Q: The target is an iron-sulfur cluster assembly protein from Chloroflexota: MVGIEIVLKAKPTLFSKPEIMIDEKRVYDALRTVYDPEFTMDIVELNMVKRVEIEGTRVIVDLVLTTPFCPMAPFIKLKVERAIRQAIPEVTEVVTHVLDEKWDPPDVLGPMEMVYPDFVNAQPLT

The starting design is a 94-residue minibinder: RERMRERIRELRRLLRETGVDALYMRDPDTGRWALISARELERMFRMFLRLIEEFEREGDEDDEEIERAFRQFDRWMGELRRQLLEIIRRRRRQ

Predicted complex (target, then binder):
């Protein structure tokens, strides 16, 4: 629960880089390098990022995915975590939550039925 | 990860053989049922193939989380395969 013991391992706090100020802007900038493979737009522009919280060197990101039952969720989480760690080396932990909420597409994409027409008229086999 | 690509090719073939427009599939991780269209399945296959290529190109040897993600997707593919084969078997019996 508490990760305090990790901090004492090797680093004097005096030696902290200027990036000890991990703020939301830096995290969002990192997230803008993560693209959805289908839309060729970054996940921030796609309105997939619902919340960013920063607790010291720990970053928490809440996502909503563009597909309701996405088996790709673990891979998207990994891409987010890697993008943040690569952009912000002082981050020690990234927690990514995929929310069970309906994706609200950005206005630039238009209405949902134009994005996913198959779900509007899908017919099950049975 | 060539095994994953081969499994996707098999799933695409089975999907075409069934000719379904959509199917109800149980998510093996949550137990929830969802209606998934054939087009959505093809989109997911394309997305997964792109993600595999990206992880291979980036040289992802720090891979416990990646391996867990691959195992999770592998379970999902296995369930899909089972359901497609069952549809094919039922049609051949009739």

How does it sit?

A: Its second and third helices cover a nonpolar patch formed by target Pro37, Pro71, Met72, Pro74, Phe75 and Leu78, with salt bridges around the edge. Its two strands reach target Phe69 and the C-terminal tail. All structures and binding changes here are computed, and none is confirmed by measurement.

Q: Binder Glu40 grazes target Thr67, Tyr116 and Phe119, binder Phe55 rests on target Phe75 and Leu78, and binder Trp76 on target Pro71. How does Glu40→Val/Phe55→Tyr/Trp76→Lys fare?

A: About equally, by prediction, so the start remains the working design. Valine hardly touches the target, tyrosine keeps the old ring's contacts, and lysine lies along target Phe69 and Pro71.

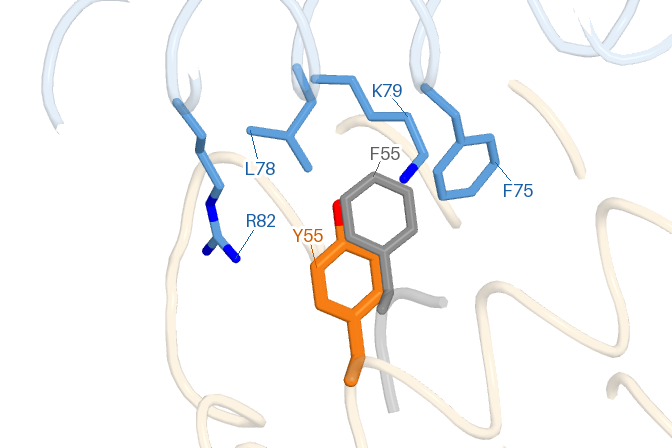
Phe55→Tyr near target Phe75 and Leu78, with the old side chain gray, the new one orange and target residues blue. Here and below, any dashes link polar atoms that lie close in one sampled model; the text goes by what most predictions agree on, which may be fewer bonds.

Q: Binder Ala22, on the first strand, touches target Ala122, and binder Arg50 touches target Pro37. Is Ala22→Trp/Arg50→Met a good idea for binding or a bad one?

A: Neither; predicted binding holds steady, and the pair is dropped. Tryptophan reaches target Asp118 and Asn121, while methionine stays on target Pro37, a contact that apparently needs no charge.

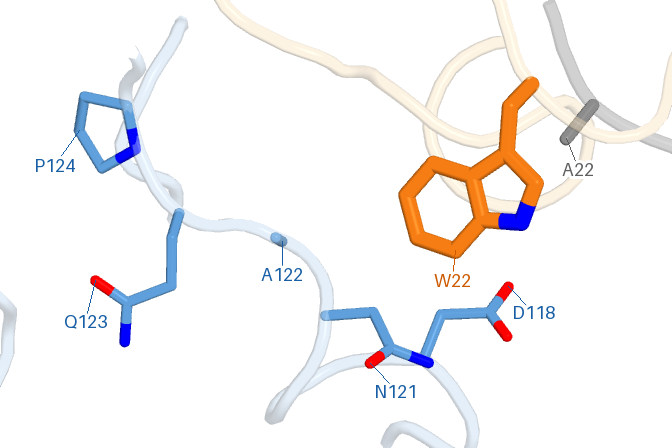
Ala22→Trp beside target Asp118, Asn121 and Ala122.

Q: On the third helix, binder Glu65 touches target Leu78 near the like-charged Glu81, and binder Ala69 meets target Pro74 and Phe75. Does Glu65→Gly/Ala69→Val retain, exceed or fall short of the working design's binding?

A: It is predicted to retain it and is not adopted. The pose is too uncertain to assign new contacts or a reason.

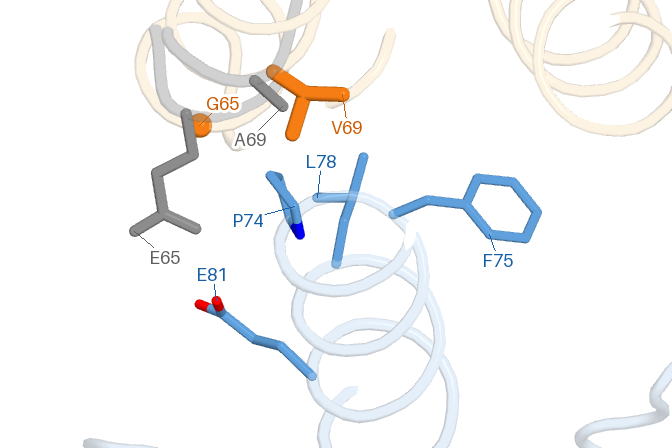
Ala69→Val and Glu65→Gly with target Pro74, Phe75, Leu78 and Glu81.

Q: On the second helix, binder Met47 touches target Pro37, and binder Leu51 touches target Met72, Phe75 and Lys79. With Met47→Ala/Leu51→Val, how would affinity compare?

A: Predicted affinity is higher, and this becomes the working design. Alanine meets target Pro37 and Glu38, and valine meets target Pro37, Met72 and Phe75. Smaller side chains may let the helix settle against the proline's loop, though their separate effects are unknown.

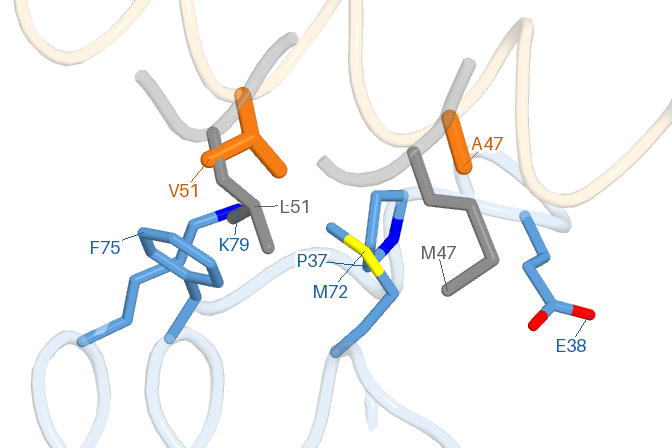
Leu51→Val and Met47→Ala facing target Pro37, Glu38, Met72 and Phe75.

Q: Binder Asp27, on the first strand, lies against target Phe69. Does Asp27→Glu bind more or less avidly?

A: Equally avidly in the prediction, so aspartate stays. The longer acid touches the same ring, apparently adding little.

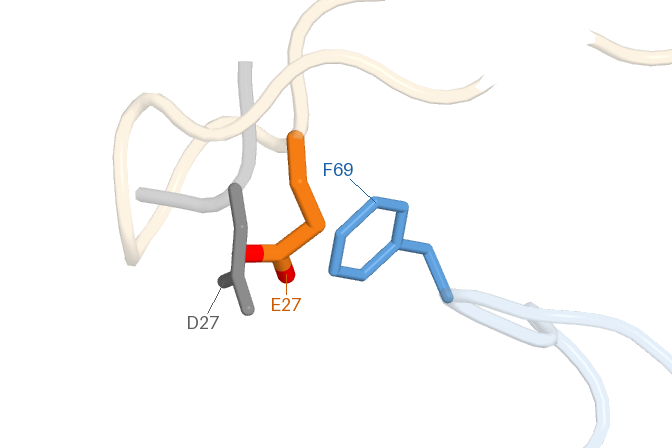
Asp27→Glu beside target Phe69.

Q: Binder Tyr24 rests on target Pro124. Would Tyr24→His bind weaker or stronger?

A: Probably neither, as modelled, and tyrosine stays. Histidine also offers the proline a flat ring, which may explain the tie.

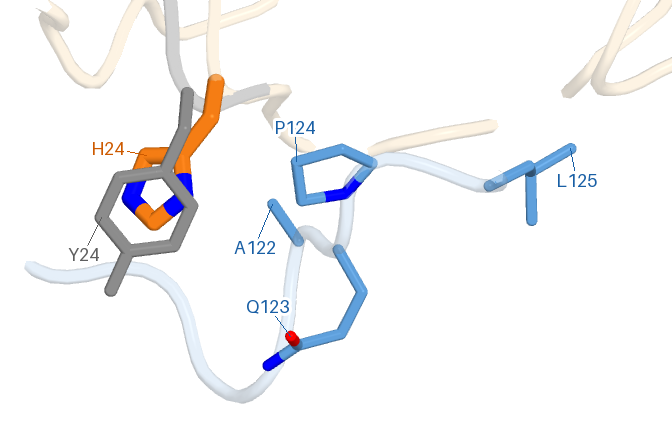
Tyr24→His beside target Pro124.

Q: Binder Phe70, on the third helix, contacts target Phe75. How does Phe70→Trp fare?

A: About equally in the prediction, so it is set aside. Tryptophan keeps that aromatic contact, with no evident benefit from its size.

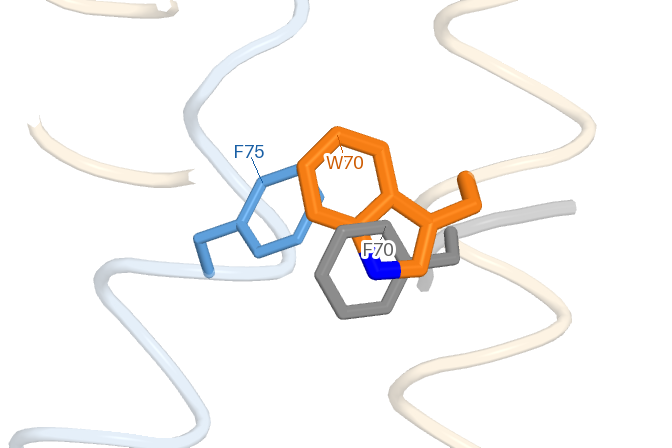
Phe70→Trp against target Phe75.

Q: Binder Ala22 now touches target Phe119, while binder Ser37 and Glu40 skim target Val115 and Thr67, respectively. Is Ala22→Lys/Ser37→Trp/Glu40→Gln a good idea?

A: Predicted binding holds steady, and nothing is kept. The pose shifts, with tryptophan on target Pro117 and Asp118, glutamine on target Tyr116, and lysine without a steady partner. Binder Asp63 loses a salt bridge to target Arg82, so gains and losses may cancel.

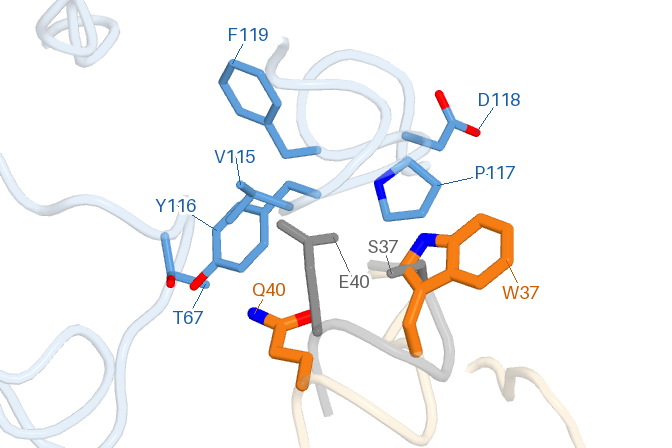
Glu40→Gln and Ser37→Trp near target Tyr116, Pro117 and Asp118.

Q: Back at binder Tyr24, on target Pro124, does Tyr24→Pro retain, exceed or fall short of current binding?

A: It is predicted to retain it and is not adopted. The binder shifts and proline meets target Leu125, suggesting that the tail accepts varied partners.

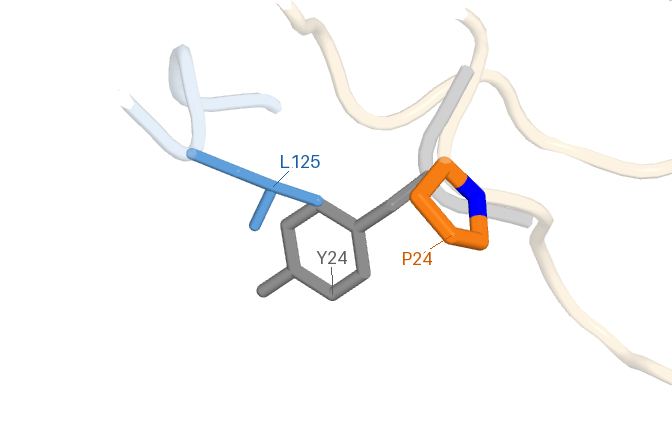
Tyr24→Pro near target Leu125, with the old binder laid onto the new pose.

Q: Binder Ala34, on the second strand, touches target Phe69. On the second helix, binder Glu40 skims target Thr67 and binder Met44 touches target Pro71. How would affinity compare with Ala34→Phe/Glu40→Lys/Met44→Leu?

A: It is predicted to be higher, and all three enter the working design. In a shifted pose, phenylalanine meets target Phe69, leucine keeps target Pro71, and lysine forms a salt bridge to target Glu38 and a hydrogen bond to target Thr67. Aromatic packing and complementary charge are plausible reasons, but no replacement is isolated.

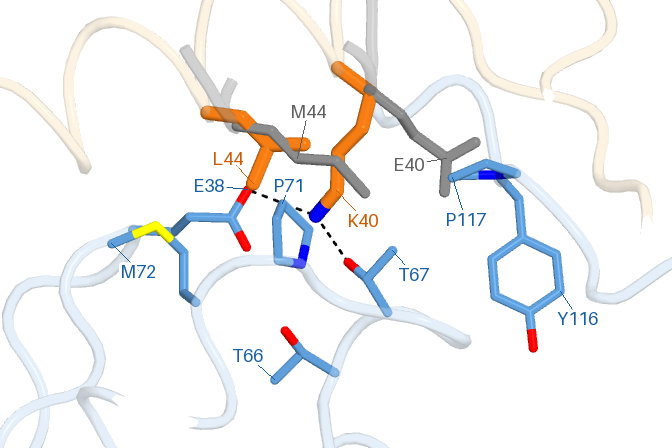
Glu40→Lys and Met44→Leu near target Glu38, Thr67 and Pro71.

Q: Binder Val51 touches target Pro37, Met72 and Phe75, and binder Glu58 pairs with target Arg82. Does Val51→Met/Glu58→Tyr bind more or less avidly?

A: Equally avidly, by prediction, so both are dropped. The pose shifts, and methionine also reaches target Lys79, while tyrosine only grazes target Arg82. Added packing may offset the lost salt bridge.

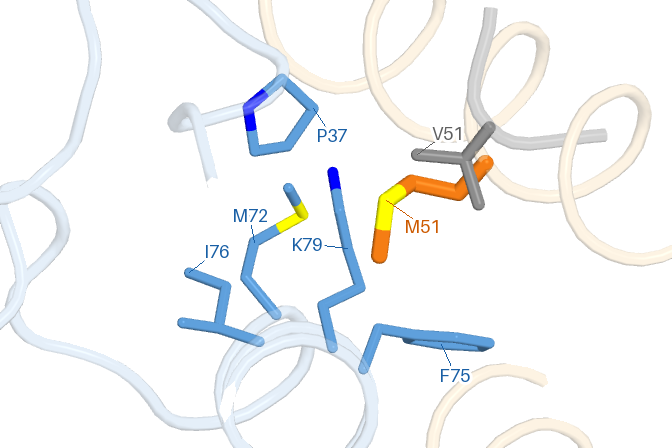
Val51→Met among target Pro37, Met72, Phe75 and Lys79.

Q: Binder Asp27, Arg32 and Phe34 all touch target Phe69, and the arginine also pairs with target Asp100. Would Asp27→Glu/Arg32→Leu/Phe34→Asp bind weaker or stronger?

A: Weaker, the prediction says, so the working design stands. The pose shifts and glutamate keeps its contact, but leucine loses the salt bridge and hardly reaches the ring. Aspartate lies against target Pro68 and Phe69, where a charge probably fits poorly.

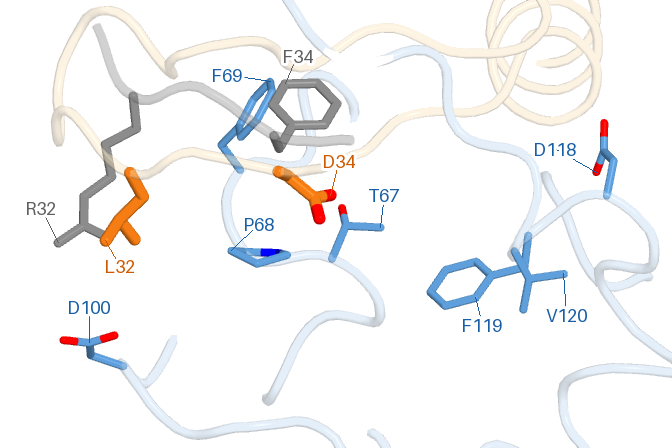
Phe34→Asp and Arg32→Leu near target Pro68, Phe69 and Asp100.

Q: How does Arg32→Lys fare alone, given that arginine's contacts with target Phe69 and Asp100?

A: About equally, as computed, and arginine stays. Lysine keeps the ring contact without the salt bridge, so that bridge seems dispensable.

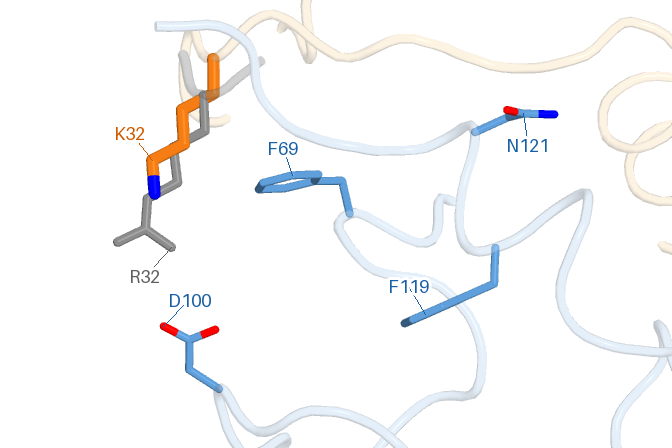
Arg32→Lys near target Phe69 and Asp100.

Q: Binder Ile36, on the second strand, has no steady target contact. Is Ile36→Glu a good idea or a bad one?

A: Predicted binding drops sharply, and isoleucine stays. No reliable pose emerges, so contacts cannot explain the loss. Isoleucine may support the binder's own fold, which a charge could disrupt.

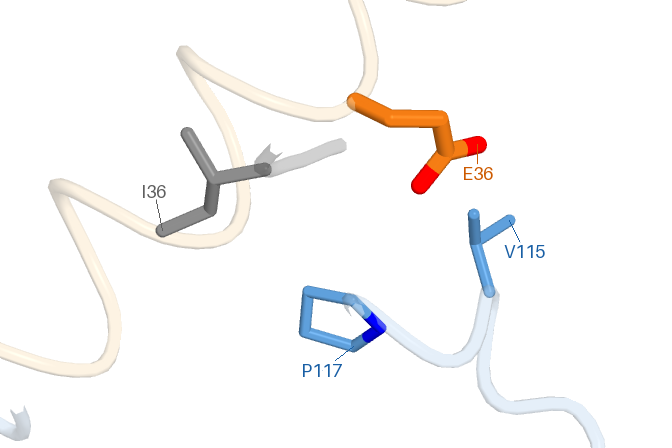
Ile36→Glu near target Val115 and Pro117, with the variant laid onto the earlier design's pose.

Q: Binder Ala69 still meets target Pro74 and Phe75. Does Ala69→Val alone retain, exceed or fall short of current binding?

A: It is predicted to exceed it and joins the working design. Valine keeps both partners, perhaps filling the space better, and binder Arg43 gains a hydrogen bond to the backbone of target Glu38. The earlier tie with this valine included Glu65→Gly and came before other replacements, so context may matter.

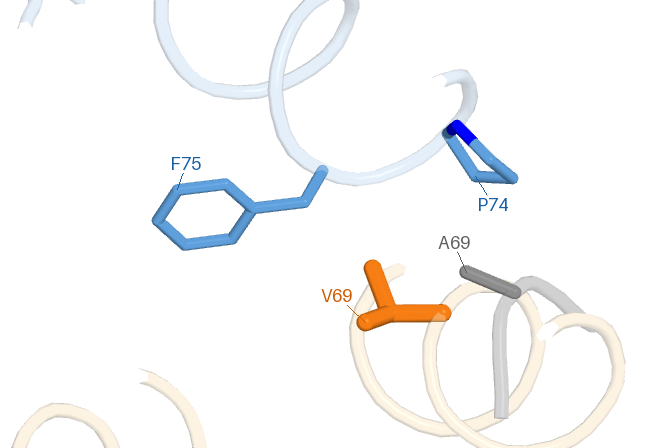
Ala69→Val against target Pro74 and Phe75.

Q: Binder Trp76 now covers target Phe69 and Pro71 and hydrogen-bonds to the former's backbone, while binder Arg89 has no steady contact. How would affinity compare with Trp76→His/Arg89→Glu?

A: Predicted affinity is lower, so neither is kept. Histidine touches both residues but loses the hydrogen bond, and glutamate finds no steady partner. The lost bond may matter, though the charge reversal could contribute.

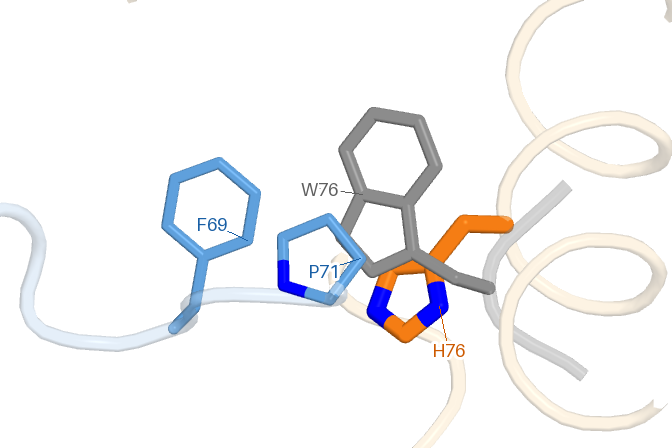
Trp76→His beside target Phe69 and Pro71.

Q: Binder Asp27 touches target Phe69 too. Does Asp27→Glu/Trp76→His bind more or less avidly?

A: Far less avidly, by prediction, and it is discarded. Both residues keep their partners, but the hydrogen bond is again missing, and binder Leu44 leaves target Pro71. Since Asp27→Glu was neutral earlier, suspicion falls on histidine, although the contacts do not explain the size of the drop. The starting design tolerated lysine at 76 amid other replacements, perhaps because its tryptophan lacked that bond.

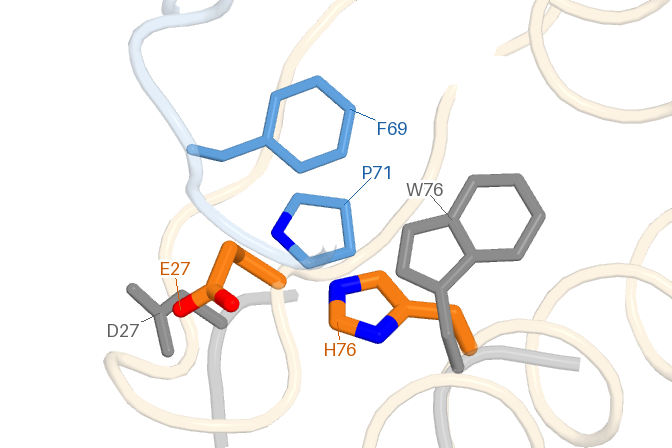
Trp76→His, from the Asp27→Glu/Trp76→His design, beside target Phe69 and Pro71.

Q: Binder Phe48, on the second helix, rests on target Pro71 and Met72. Would Phe48→Gln bind weaker or stronger?

A: Stronger, according to the prediction, and it is carried forward. Glutamine keeps only target Met72, but binder Ala47 now reaches that methionine too, and binder Met25 meets target Phe69. Removing the bulky ring may let its neighbors seat better.

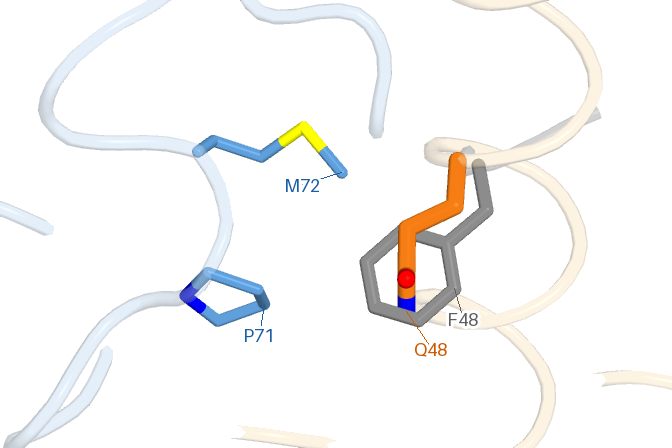
Phe48→Gln near target Pro71 and Met72.

Q: Which design is best overall?

A: That one, carrying Ala34→Phe/Glu40→Lys/Met44→Leu/Met47→Ala/Phe48→Gln/Leu51→Val/Ala69→Val. It is predicted to bind far better than the start, with a confidently modelled interface.

Its sequence is: RERMRERIRELRRLLRETGVDALYMRDPDTGRWFLISARKLERLFRAQLRVIEEFEREGDEDDEEIERVFRQFDRWMGELRRQLLEIIRRRRRQ

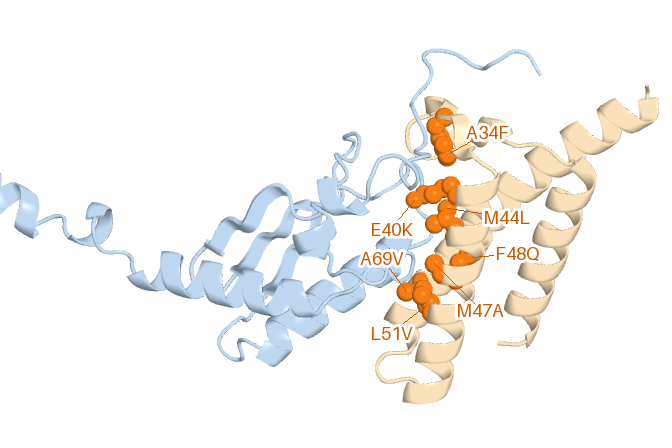
The final complex, with the target pale blue, the binder pale orange and side chains that differ from the start as orange spheres.

Q: What does this target want from a binder?

A: The predictions favor close coverage of its nonpolar patch without excess bulk: binder Ala47 and Val51 at target Pro37, binder Leu44 at target Pro71, binder Gln48 at target Met72, and binder Val69 at target Pro74 and Phe75. Around target Phe69 they favor large aromatics, binder Phe34 and Trp76, and near target Glu38, positive binder Lys40 and Arg43. Of the retained replacements, only Val69 and Gln48 show a predicted gain on their own.

Binder position 24 appears tolerant, and a larger ring at 70 adds nothing evident. The predictions argue against glutamate at binder position 36 and, less cleanly because other replacements came with them, against histidine at 76 and aspartate at 34 together with leucine at 32.